# Fitting a nanobody to a Rickettsia PpiC domain

A phenylalanine sits on a loop of our target, right beside an aspartate, offering a binder an aromatic ring and a negative charge side by side. The target is the PpiC domain of a parvulin-like PPIase from Rickettsia felis, and the binder is a 114-residue nanobody. Every structure and outcome here comes from a prediction model, with nothing measured in an assay.

Target sequence: KEQIKVAHILVKSQKEANNIKTKLSKGGNFTKLAEESSLDKASASNGGVIGYILLNQPGQLVPEFEKKAFALKVNEVSTPVKTDFGWHIIKVLE

Starting nanobody: QVQLQESGGGLVQAGGSLRLSCAASGSILRDAIAGWYRQAPGKQREFVAISRGGSTDYAGSVKGRFTISRDNAKNTVYLQMNSLEPEDTAVYYCNVRDVVWTYWGQGTQVTVSA

Structure prediction before any mutation:
């Protein structure tokens, strides 16, 4: 596999990120939750999608985010990931 | 895609000042995190300064001498370097983080002579 398609939901606190993860575990729609809740407005309107990331070219994304995204299976939703922008719930779509 | 171009480096005598600029080719969001890093020969890249939503932080070795600032209208980040020491000699890199994306400049050489 040469690339992954990545989406995320950015929130202000770990508590909010845990709430998002809980809703997803109960069948919540990632796209809709991103549109409603994500602080990353550039991706929120497109269901949280940030694009395709090449697996053999690290350094495209913030390190803590990238490391988690590279470890996910397709359709897997991450545990909360902290960056300087807040807390992320990450999903690999493809 | 954002491209970053540093400028303002050069040779300066100890005790002197330089102002580095980092111009971004694309629109940087107002909330982007900008910073400066440096790498001296034979050493790993190290943190110098960061600007985040109106707050700033600095490496201990440069506090009180260096000031990071930004002009969002000009899409430019600055590093004012005062009281320069030979130990400040390095290639200085601008870094911008826009939520998940990371961008680096190619660097500008600062050389401080005794």
């Amino acid at each position: 596999k040469e690339q992954i398609k990545v989406a995320h939901i950015l929130v202000k606190s770990q508590k909010e990120a845990n709430n998002i993860k809980t809703k997803l575990s109960k069948g919540g729609n990632f796209t809709k939750l991103a549109e409603e809740s994500s602080l990353d407005k550039a991706s929120a309107s497109n269901g949280g999608v940030i694009g395709y990331i090449l697996l053999n070219q690290p350094g495209q994304l913030v390190p803590e985010f990238e490391k988690k995204a590279f470890a996910l299976k397709v359709n897997e939703v991450s545990t909360p990931v902290k960056t300087d922008f807040g807390w992320h719930i990450i999903k690999v779509l493809e | 895609q954002v491209q970053l171009q540093e400028s303002g480096g050069g040779l300066v005598q100890a005790g002197g000042s330089l102002r580095l600029s980092c111009a971004a080719s694309g629109s940087i969001l107002r909330d982007a995190i900008a910073g400066w890093y440096r790498q001296a020969p034979g050493k790993q890249r190290e943190f110098v300064a960061i600007s985040r939503g109106g707050s700033t932080d600095y490496a201990g070795s440069v506090k009180g001498r260096f000031t990071i600032s930004r002009d969002n209208a000009k899409n430019t980040v600055y590093l004012q370097m005062n009281s320069l020491e030979p130990e400040d000699t390095a290639v200085y890199y601008c870094n911008v983080r826009d939520v998940v994306w990371t961008y680096w400049g190619q660097g500008t050489q600062v050389t401080v002579s005794a």

Residues are numbered sequentially along each chain, without an antibody numbering scheme. That loop pair is the target's Asp84 and Phe85, which the nanobody initially meets with Ile33 of CDR1 and Arg97 of CDR3. Further along CDR3, Val100 and Trp101 lie on a hydrophobic patch made of target Ile50, Ile53, Leu61 and Phe65.

Each step mutates the current lead, the best design so far, and is compared with it.

## Step 1: I33Y/I50A

Problem: Ile33 rests against target Asp84 and Phe85, while the nanobody's own Ile50, in CDR2, makes no steady contact. What do tyrosine and alanine do in their places?

Solution: Predicted affinity decreases, so the starting design stays. Tyr33 only grazes the loop, and Thr102 loses a hydrogen bond to target Val62, although Arg52 gains one to the backbone of target Asp84. The ring may fit poorly, but I50A could also contribute.

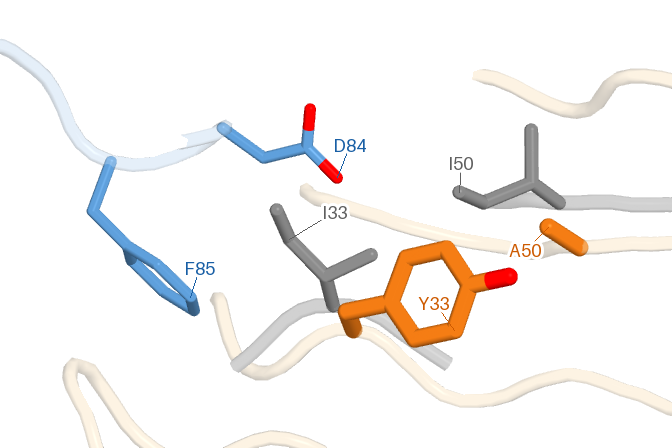
I33Y/I50A near target Asp84 and Phe85, with old side chains gray, new ones orange and target residues blue. Throughout, dashed lines are the polar contacts of just the one model drawn; the text goes by what most predictions agree on, which may be fewer bonds.

## Step 2: T102V

Problem: Thr102 in CDR3 pairs backbones with target Gln60 and hydrogen-bonds to the backbone of target Val62. What happens when a methyl replaces its hydroxyl?

Solution: T102V is predicted to improve binding and becomes the current lead. Valine keeps the backbone pairing and packs against target Leu61 and Val62, which here seems to outweigh the lost hydrogen bond.

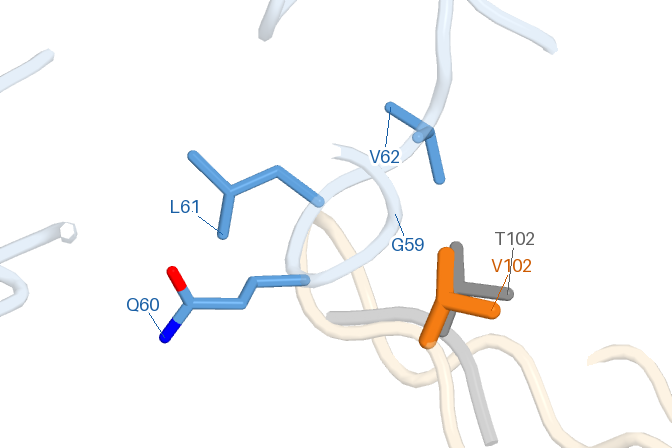
T102V beside target Gly59, Gln60, Leu61 and Val62.

## Step 3: V100T

Problem: Val100 touches target Ile50, Leu61 and Phe65, and its backbone bonds to that of target Val62. How does threonine fare here?

Solution: Predicted affinity is about the same, and the lead keeps valine. Threonine trades target Leu61 for His8 and preserves the backbone bond. Their shared branched shape probably makes the two interchangeable.

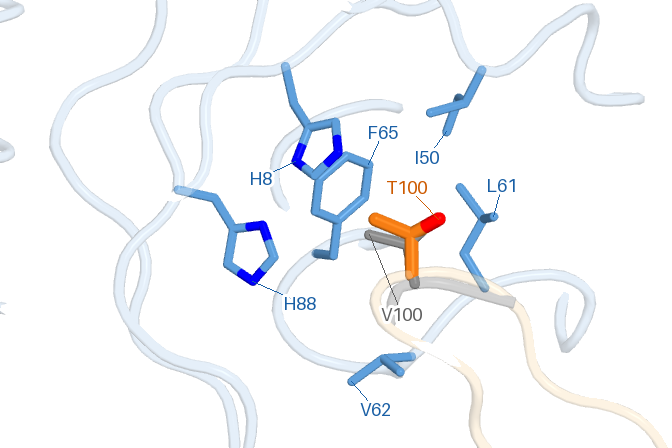
V100T among target His8, Ile50, Leu61, Val62 and Phe65.

## Step 4: I33V/V99L

Problem: Ile33 contacts target Asp84 and Phe85, and Val99 in CDR3 leans on target Asp40. What if the first shrinks and the second grows?

Solution: This variant is predicted to bind more weakly and is dropped. Leu99 adds target His8 and Phe85, but Val33 loses Asp84. Arg97 also leaves target Phe85, and Val100 exchanges packing on target Ile50 for Val62, suggesting that CDR3 settles less well.

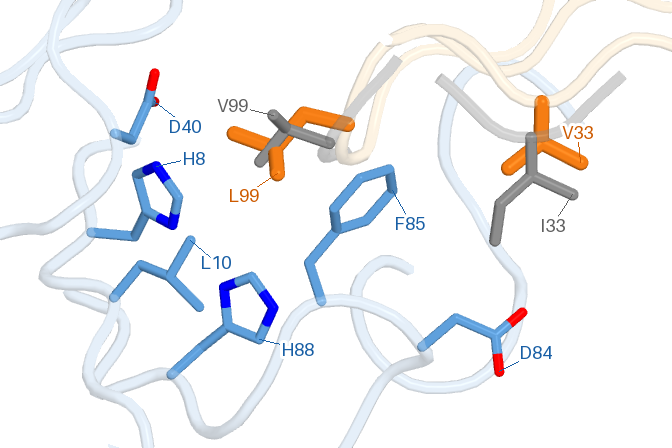
I33V/V99L with target His8, Asp40, Asp84 and Phe85.

## Step 5: D98W/V99K

Problem: Asp98 in CDR3 only brushes target Phe85, and Val99 touches target Asp40. How do a large ring and a positive charge fare?

Solution: Predicted affinity decreases sharply, and the lead stands. Lysine might seem a natural partner for an aspartate, but the model cannot place this variant reliably, leaving no contacts to explain the loss.

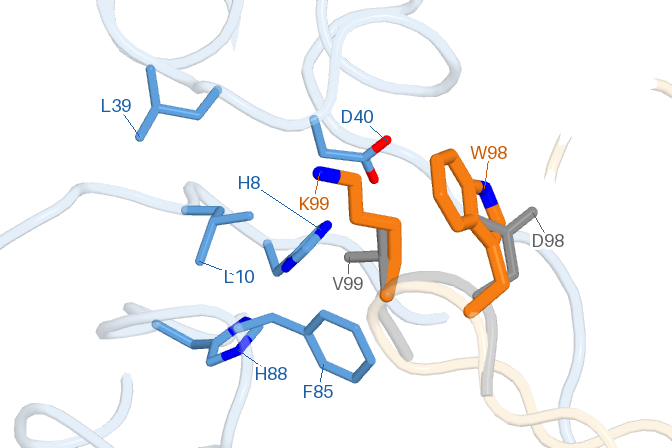
D98W/V99K near target His8, Asp40 and Phe85.

## Step 6: D98L/V102Q

Problem: Asp98 grazes target Phe85, while Val102 pairs with target Gln60 and packs against Leu61 and Val62. What do leucine and glutamine bring?

Solution: The pair is predicted to bind more tightly, and both mutations enter the lead. Gln102 keeps target Gln60 and Leu61, gives up Val62 and hydrogen-bonds to the Gly59 backbone. Leu98 still hardly meets the target, and Arg97 loses its salt bridge to target Asp84. The new hydrogen bond may help, though neither mutation is tested alone.

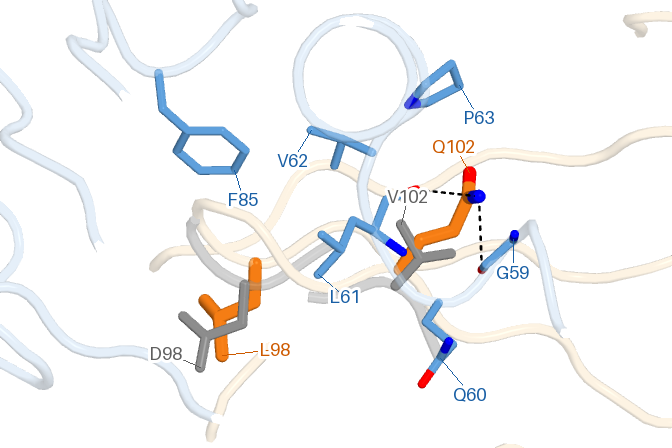
D98L/V102Q with target Gly59, Gln60, Leu61, Val62 and Phe85.

## Step 7: D31L/R97W/V99T/V100F

Problem: Asp31 in CDR1 skims target Phe85, Arg97 touches target Val62, and Val99 meets target Asp40. Val100 sits among target His8, Ile50, Leu61 and Phe65. What follows from changing all four, two of them to aromatics?

Solution: The set is predicted to impair binding severely and is discarded. No reliable pose emerges. Phenylalanine may overfill the space at position 100, but any of the four could be responsible.

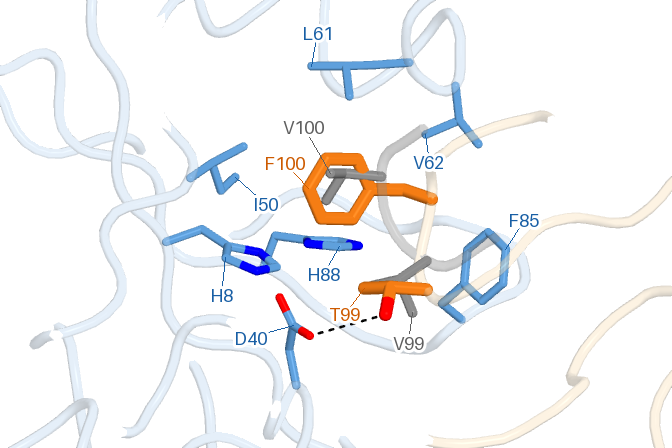
V100F and V99T near target His8, Asp40, Ile50, Leu61 and Phe85.

## Step 8: D31N/V100G

Problem: Asp31 lies at the edge of target Phe85, and Val100 occupies the hydrophobic patch. What if one loses its charge and the other its side chain?

Solution: Predicted affinity decreases steeply, so neither is kept. The model again finds no convincing placement. Glycine would remove packing and loosen the loop, a plausible cause, although D31N is not ruled out.

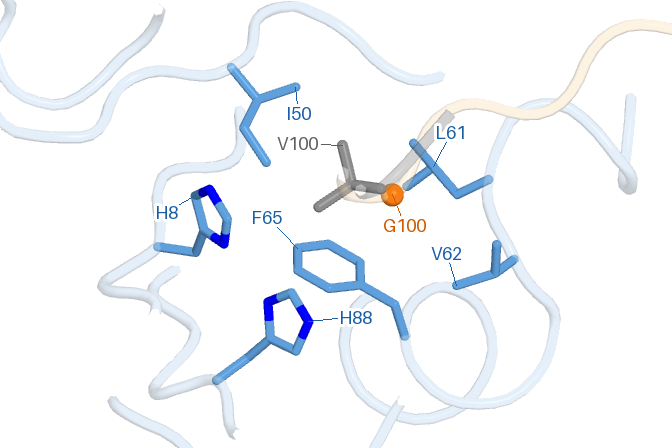
V100G among target His8, Ile50, Leu61, Val62 and Phe65.

## Step 9: R52I/S55D/R97E/Q102T

Problem: In CDR2, Arg52 forms a salt bridge with target Asp84, and Ser55 has no steady partner. Arg97 touches target Val62, while Gln102 holds target Gly59, Gln60 and Leu61. How does this more negatively charged variant behave?

Solution: It is predicted to bind far more weakly, leaving the lead unchanged. Ile52 and Asp55 make no steady contact, and Thr102 loses the bond to target Gly59. Glu97 and Val99 gain target Phe85, but the glutamate lies close to target Asp84. Losing a salt bridge while bringing like charges together may account for part of the drop.

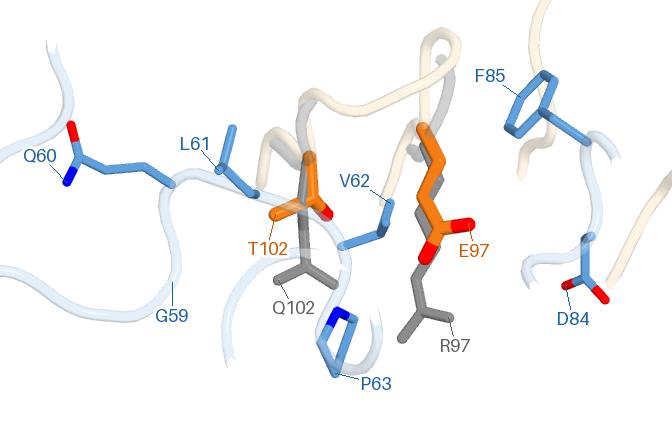
Q102T and R97E with target Gly59, Gln60, Val62, Asp84 and Phe85.

## Step 10: I33N/A34V/L98Y/V100T

Problem: Ile33 packs against target Asp84 and Phe85, and its neighbor Ala34 has no steady contact. Leu98 grazes target Phe85, and Val100 sits on the hydrophobic patch. What does this more polar combination do?

Solution: Predicted affinity increases, and all four mutations join the lead. Asn33 hydrogen-bonds to target Asp84 while staying against Phe85. Val34 has no steady partner, Tyr98 remains peripheral, and Thr100 gives up target Leu61. Since V100T alone was neutral earlier, the Asn33 bond is an appealing explanation, but it is not isolated.

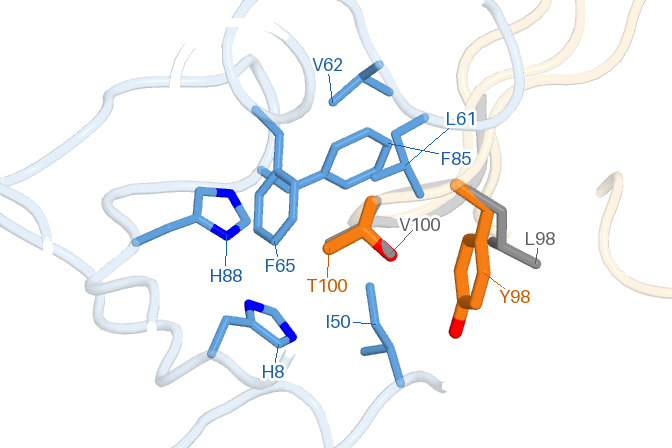
V100T and L98Y with target His8, Ile50, Phe65 and Phe85.

## Step 11: Q102S

Problem: Gln102 now packs against target Gly59 and Leu61, hydrogen-bonds to both backbones and pairs with Gln60. What changes with the shorter serine?

Solution: Predicted affinity hardly moves, and glutamine stays. Ser102 keeps the pairing with target Gln60 and the packing on Leu61. The nanobody's Trp104 picks up a hydrogen bond to the target Gly59 backbone, perhaps compensating.

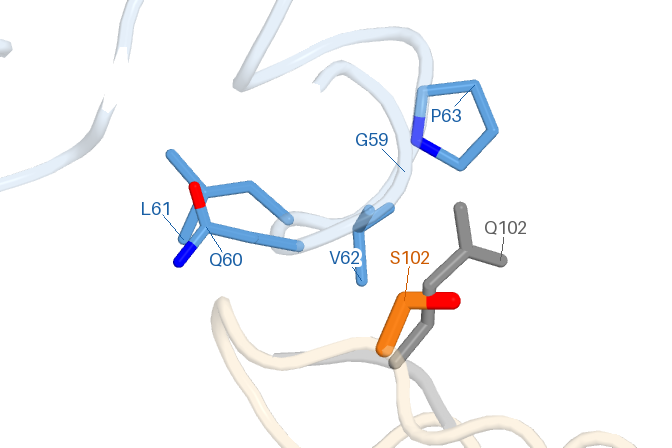
Q102S beside target Gly59, Gln60, Leu61 and Val62.

## Step 12: I50G/R52Q/Y98L/T100N

Problem: The nanobody's Ile50 grazes target Asp84, and Arg52 forms a salt bridge to it. Tyr98 brushes target Phe85, while Thr100 touches target His8, Ile50 and Phe65. What happens when all four change?

Solution: These mutations are predicted to impair binding greatly and are set aside. Without a trustworthy pose the cause is uncertain, though glutamine cannot form the salt bridge and asparagine lacks threonine's shape.

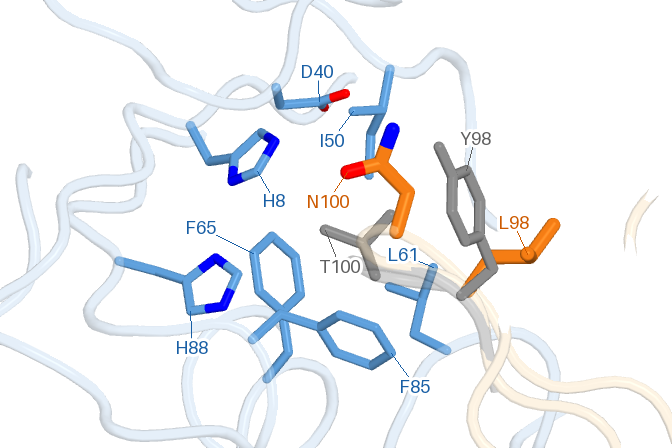
T100N and Y98L, laid onto the earlier design's pose, near target His8, Ile50, Phe65 and Phe85.

## Step 13: R97D

Problem: Arg97 lies against target Val62 and Pro63. What does a short acidic side chain do there?

Solution: Predicted affinity decreases, so arginine remains. Asp97 trades target Pro63 for Phe85, and Gln102 loses its bond to target Gly59. Aspartate may be too short to support the loop in the same way.

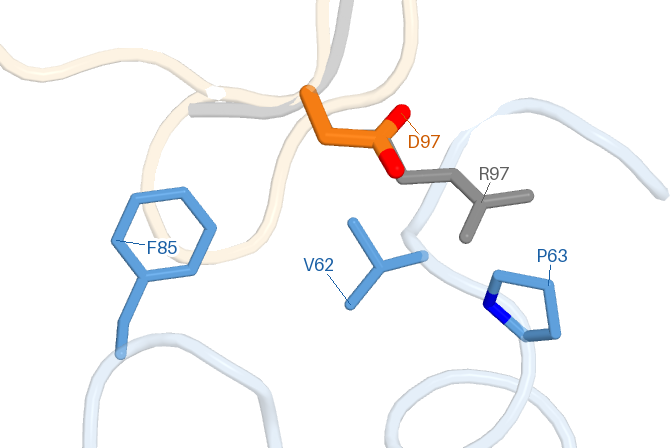
R97D with target Val62, Pro63 and Phe85.

## Step 14: R30S

Problem: Arg30 in CDR1 has no steady contact with the target. Does replacing it with serine matter?

Solution: Predicted binding is essentially unchanged, and the lead stays. Ser30 makes no steady contact either, as expected of a position outside the interface.

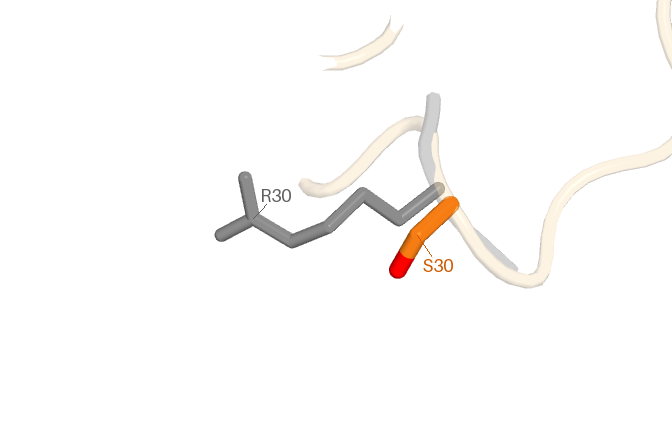
R30S, with no target residue close enough to draw.

## Step 15: R97E/Q102S

Problem: Arg97 rests on target Val62 and Pro63, and Gln102 holds target Gly59 through Leu61. How do glutamate and serine fare together?

Solution: The variant is predicted to bind about as tightly as the lead, which is retained. Ser102 keeps target Gln60 and Leu61. Glu97 keeps target Val62, loses Pro63 and sits near the like-charged Asp84. Charge alone therefore seems not to explain R97D, and glutamate's extra length may help.

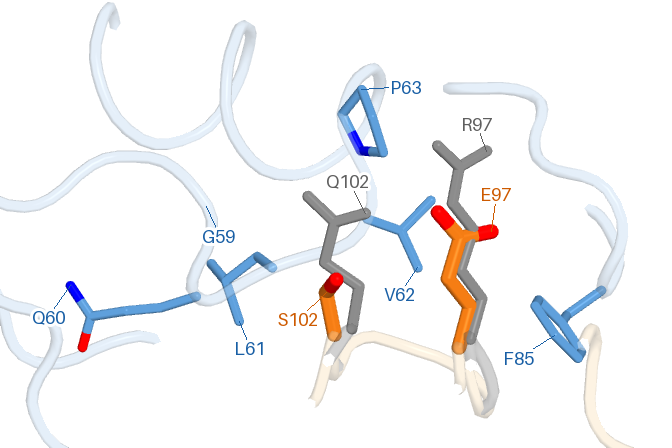
R97E/Q102S with target Gly59, Gln60, Leu61, Val62 and Pro63.

## Step 16: R52I

Problem: Arg52 packs against target Asp84 and forms a salt bridge with it. What does isoleucine do here on its own?

Solution: R52I is predicted to impair binding and is not kept. Ile52 scarcely reaches target Asp84. As this is a single mutation, it gives good reason to infer that arginine's reach and charge matter.

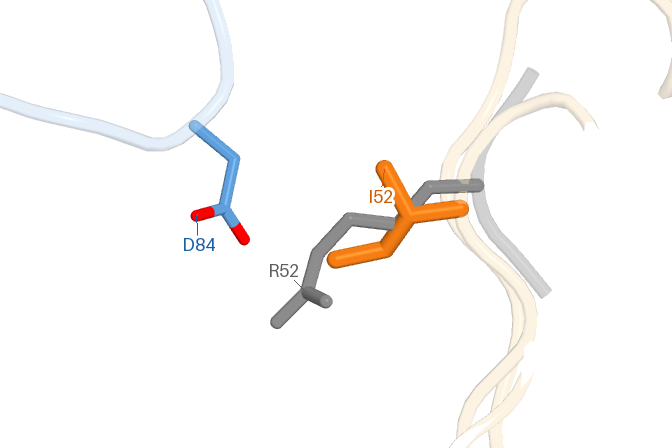
R52I beside target Asp84.

## Step 17: N33I/R97E/T100V/Q102T

Problem: Asn33 bonds to target Asp84, and Arg97 touches target Val62 and Pro63. Thr100 sits on the hydrophobic patch, and Gln102 holds target Gly59 through Leu61. What if three return to their starting residues while Arg97 becomes glutamate?

Solution: Predicted affinity decreases markedly, and the lead holds. Val100 regains target Leu61, but Ile33 cannot hydrogen-bond to target Asp84, and Glu97 brings a like charge near it. Thr102 loses its bonds to the target Gly59 and Leu61 backbones. The losses may add up, with no single mutation shown to be the cause.

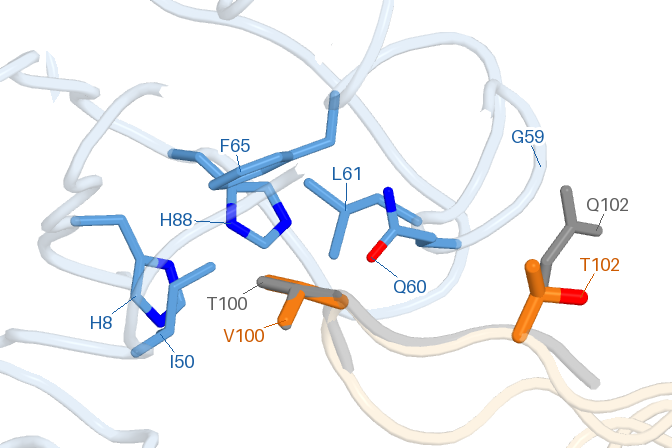
T100V and Q102T with target His8, Ile50, Gly59, Gln60, Leu61 and Phe65.

## The final design

The best design is the lead from step 10, carrying I33N/A34V/D98Y/V100T/T102Q. It is predicted to bind far more tightly than the starting nanobody, with a confidently modelled interface.

Final nanobody: QVQLQESGGGLVQAGGSLRLSCAASGSILRDANVGWYRQAPGKQREFVAISRGGSTDYAGSVKGRFTISRDNAKNTVYLQMNSLEPEDTAVYYCNVRYVTWQYWGQGTQVTVSA

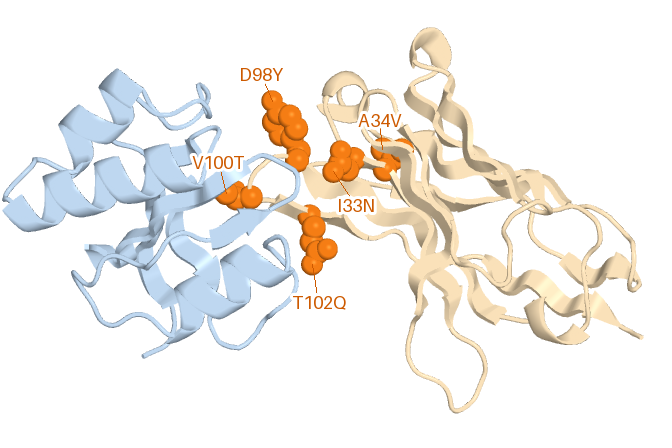
The final complex, with the target pale blue, the nanobody pale orange and side chains that differ from the start as orange spheres.

## What this target wants

The predictions favor a CDR3 that pairs its backbone with the target's, position 100 with Val62 and position 102 with Gln60. Position 100 suits a small branched residue, valine or threonine, and position 102 does about equally well with glutamine or serine. Between them, Trp101 covers target Ile50, Ile53 and Leu61, though it is never varied. Val99 rests on target Asp40, and no variant replacing it improves predicted binding.

At target Asp84, the predictions favor polar partners. Arg52 supplies a salt bridge, and Asn33, which arrives with other mutations, adds a hydrogen bond while touching target Phe85. Position 97 appears to want a long side chain against target Val62, while position 30 tolerates serine.

The predictions argue against removing Arg52 or putting aspartate at 97. Phenylalanine, glycine and asparagine at 100 also look risky, although each appears only alongside other mutations.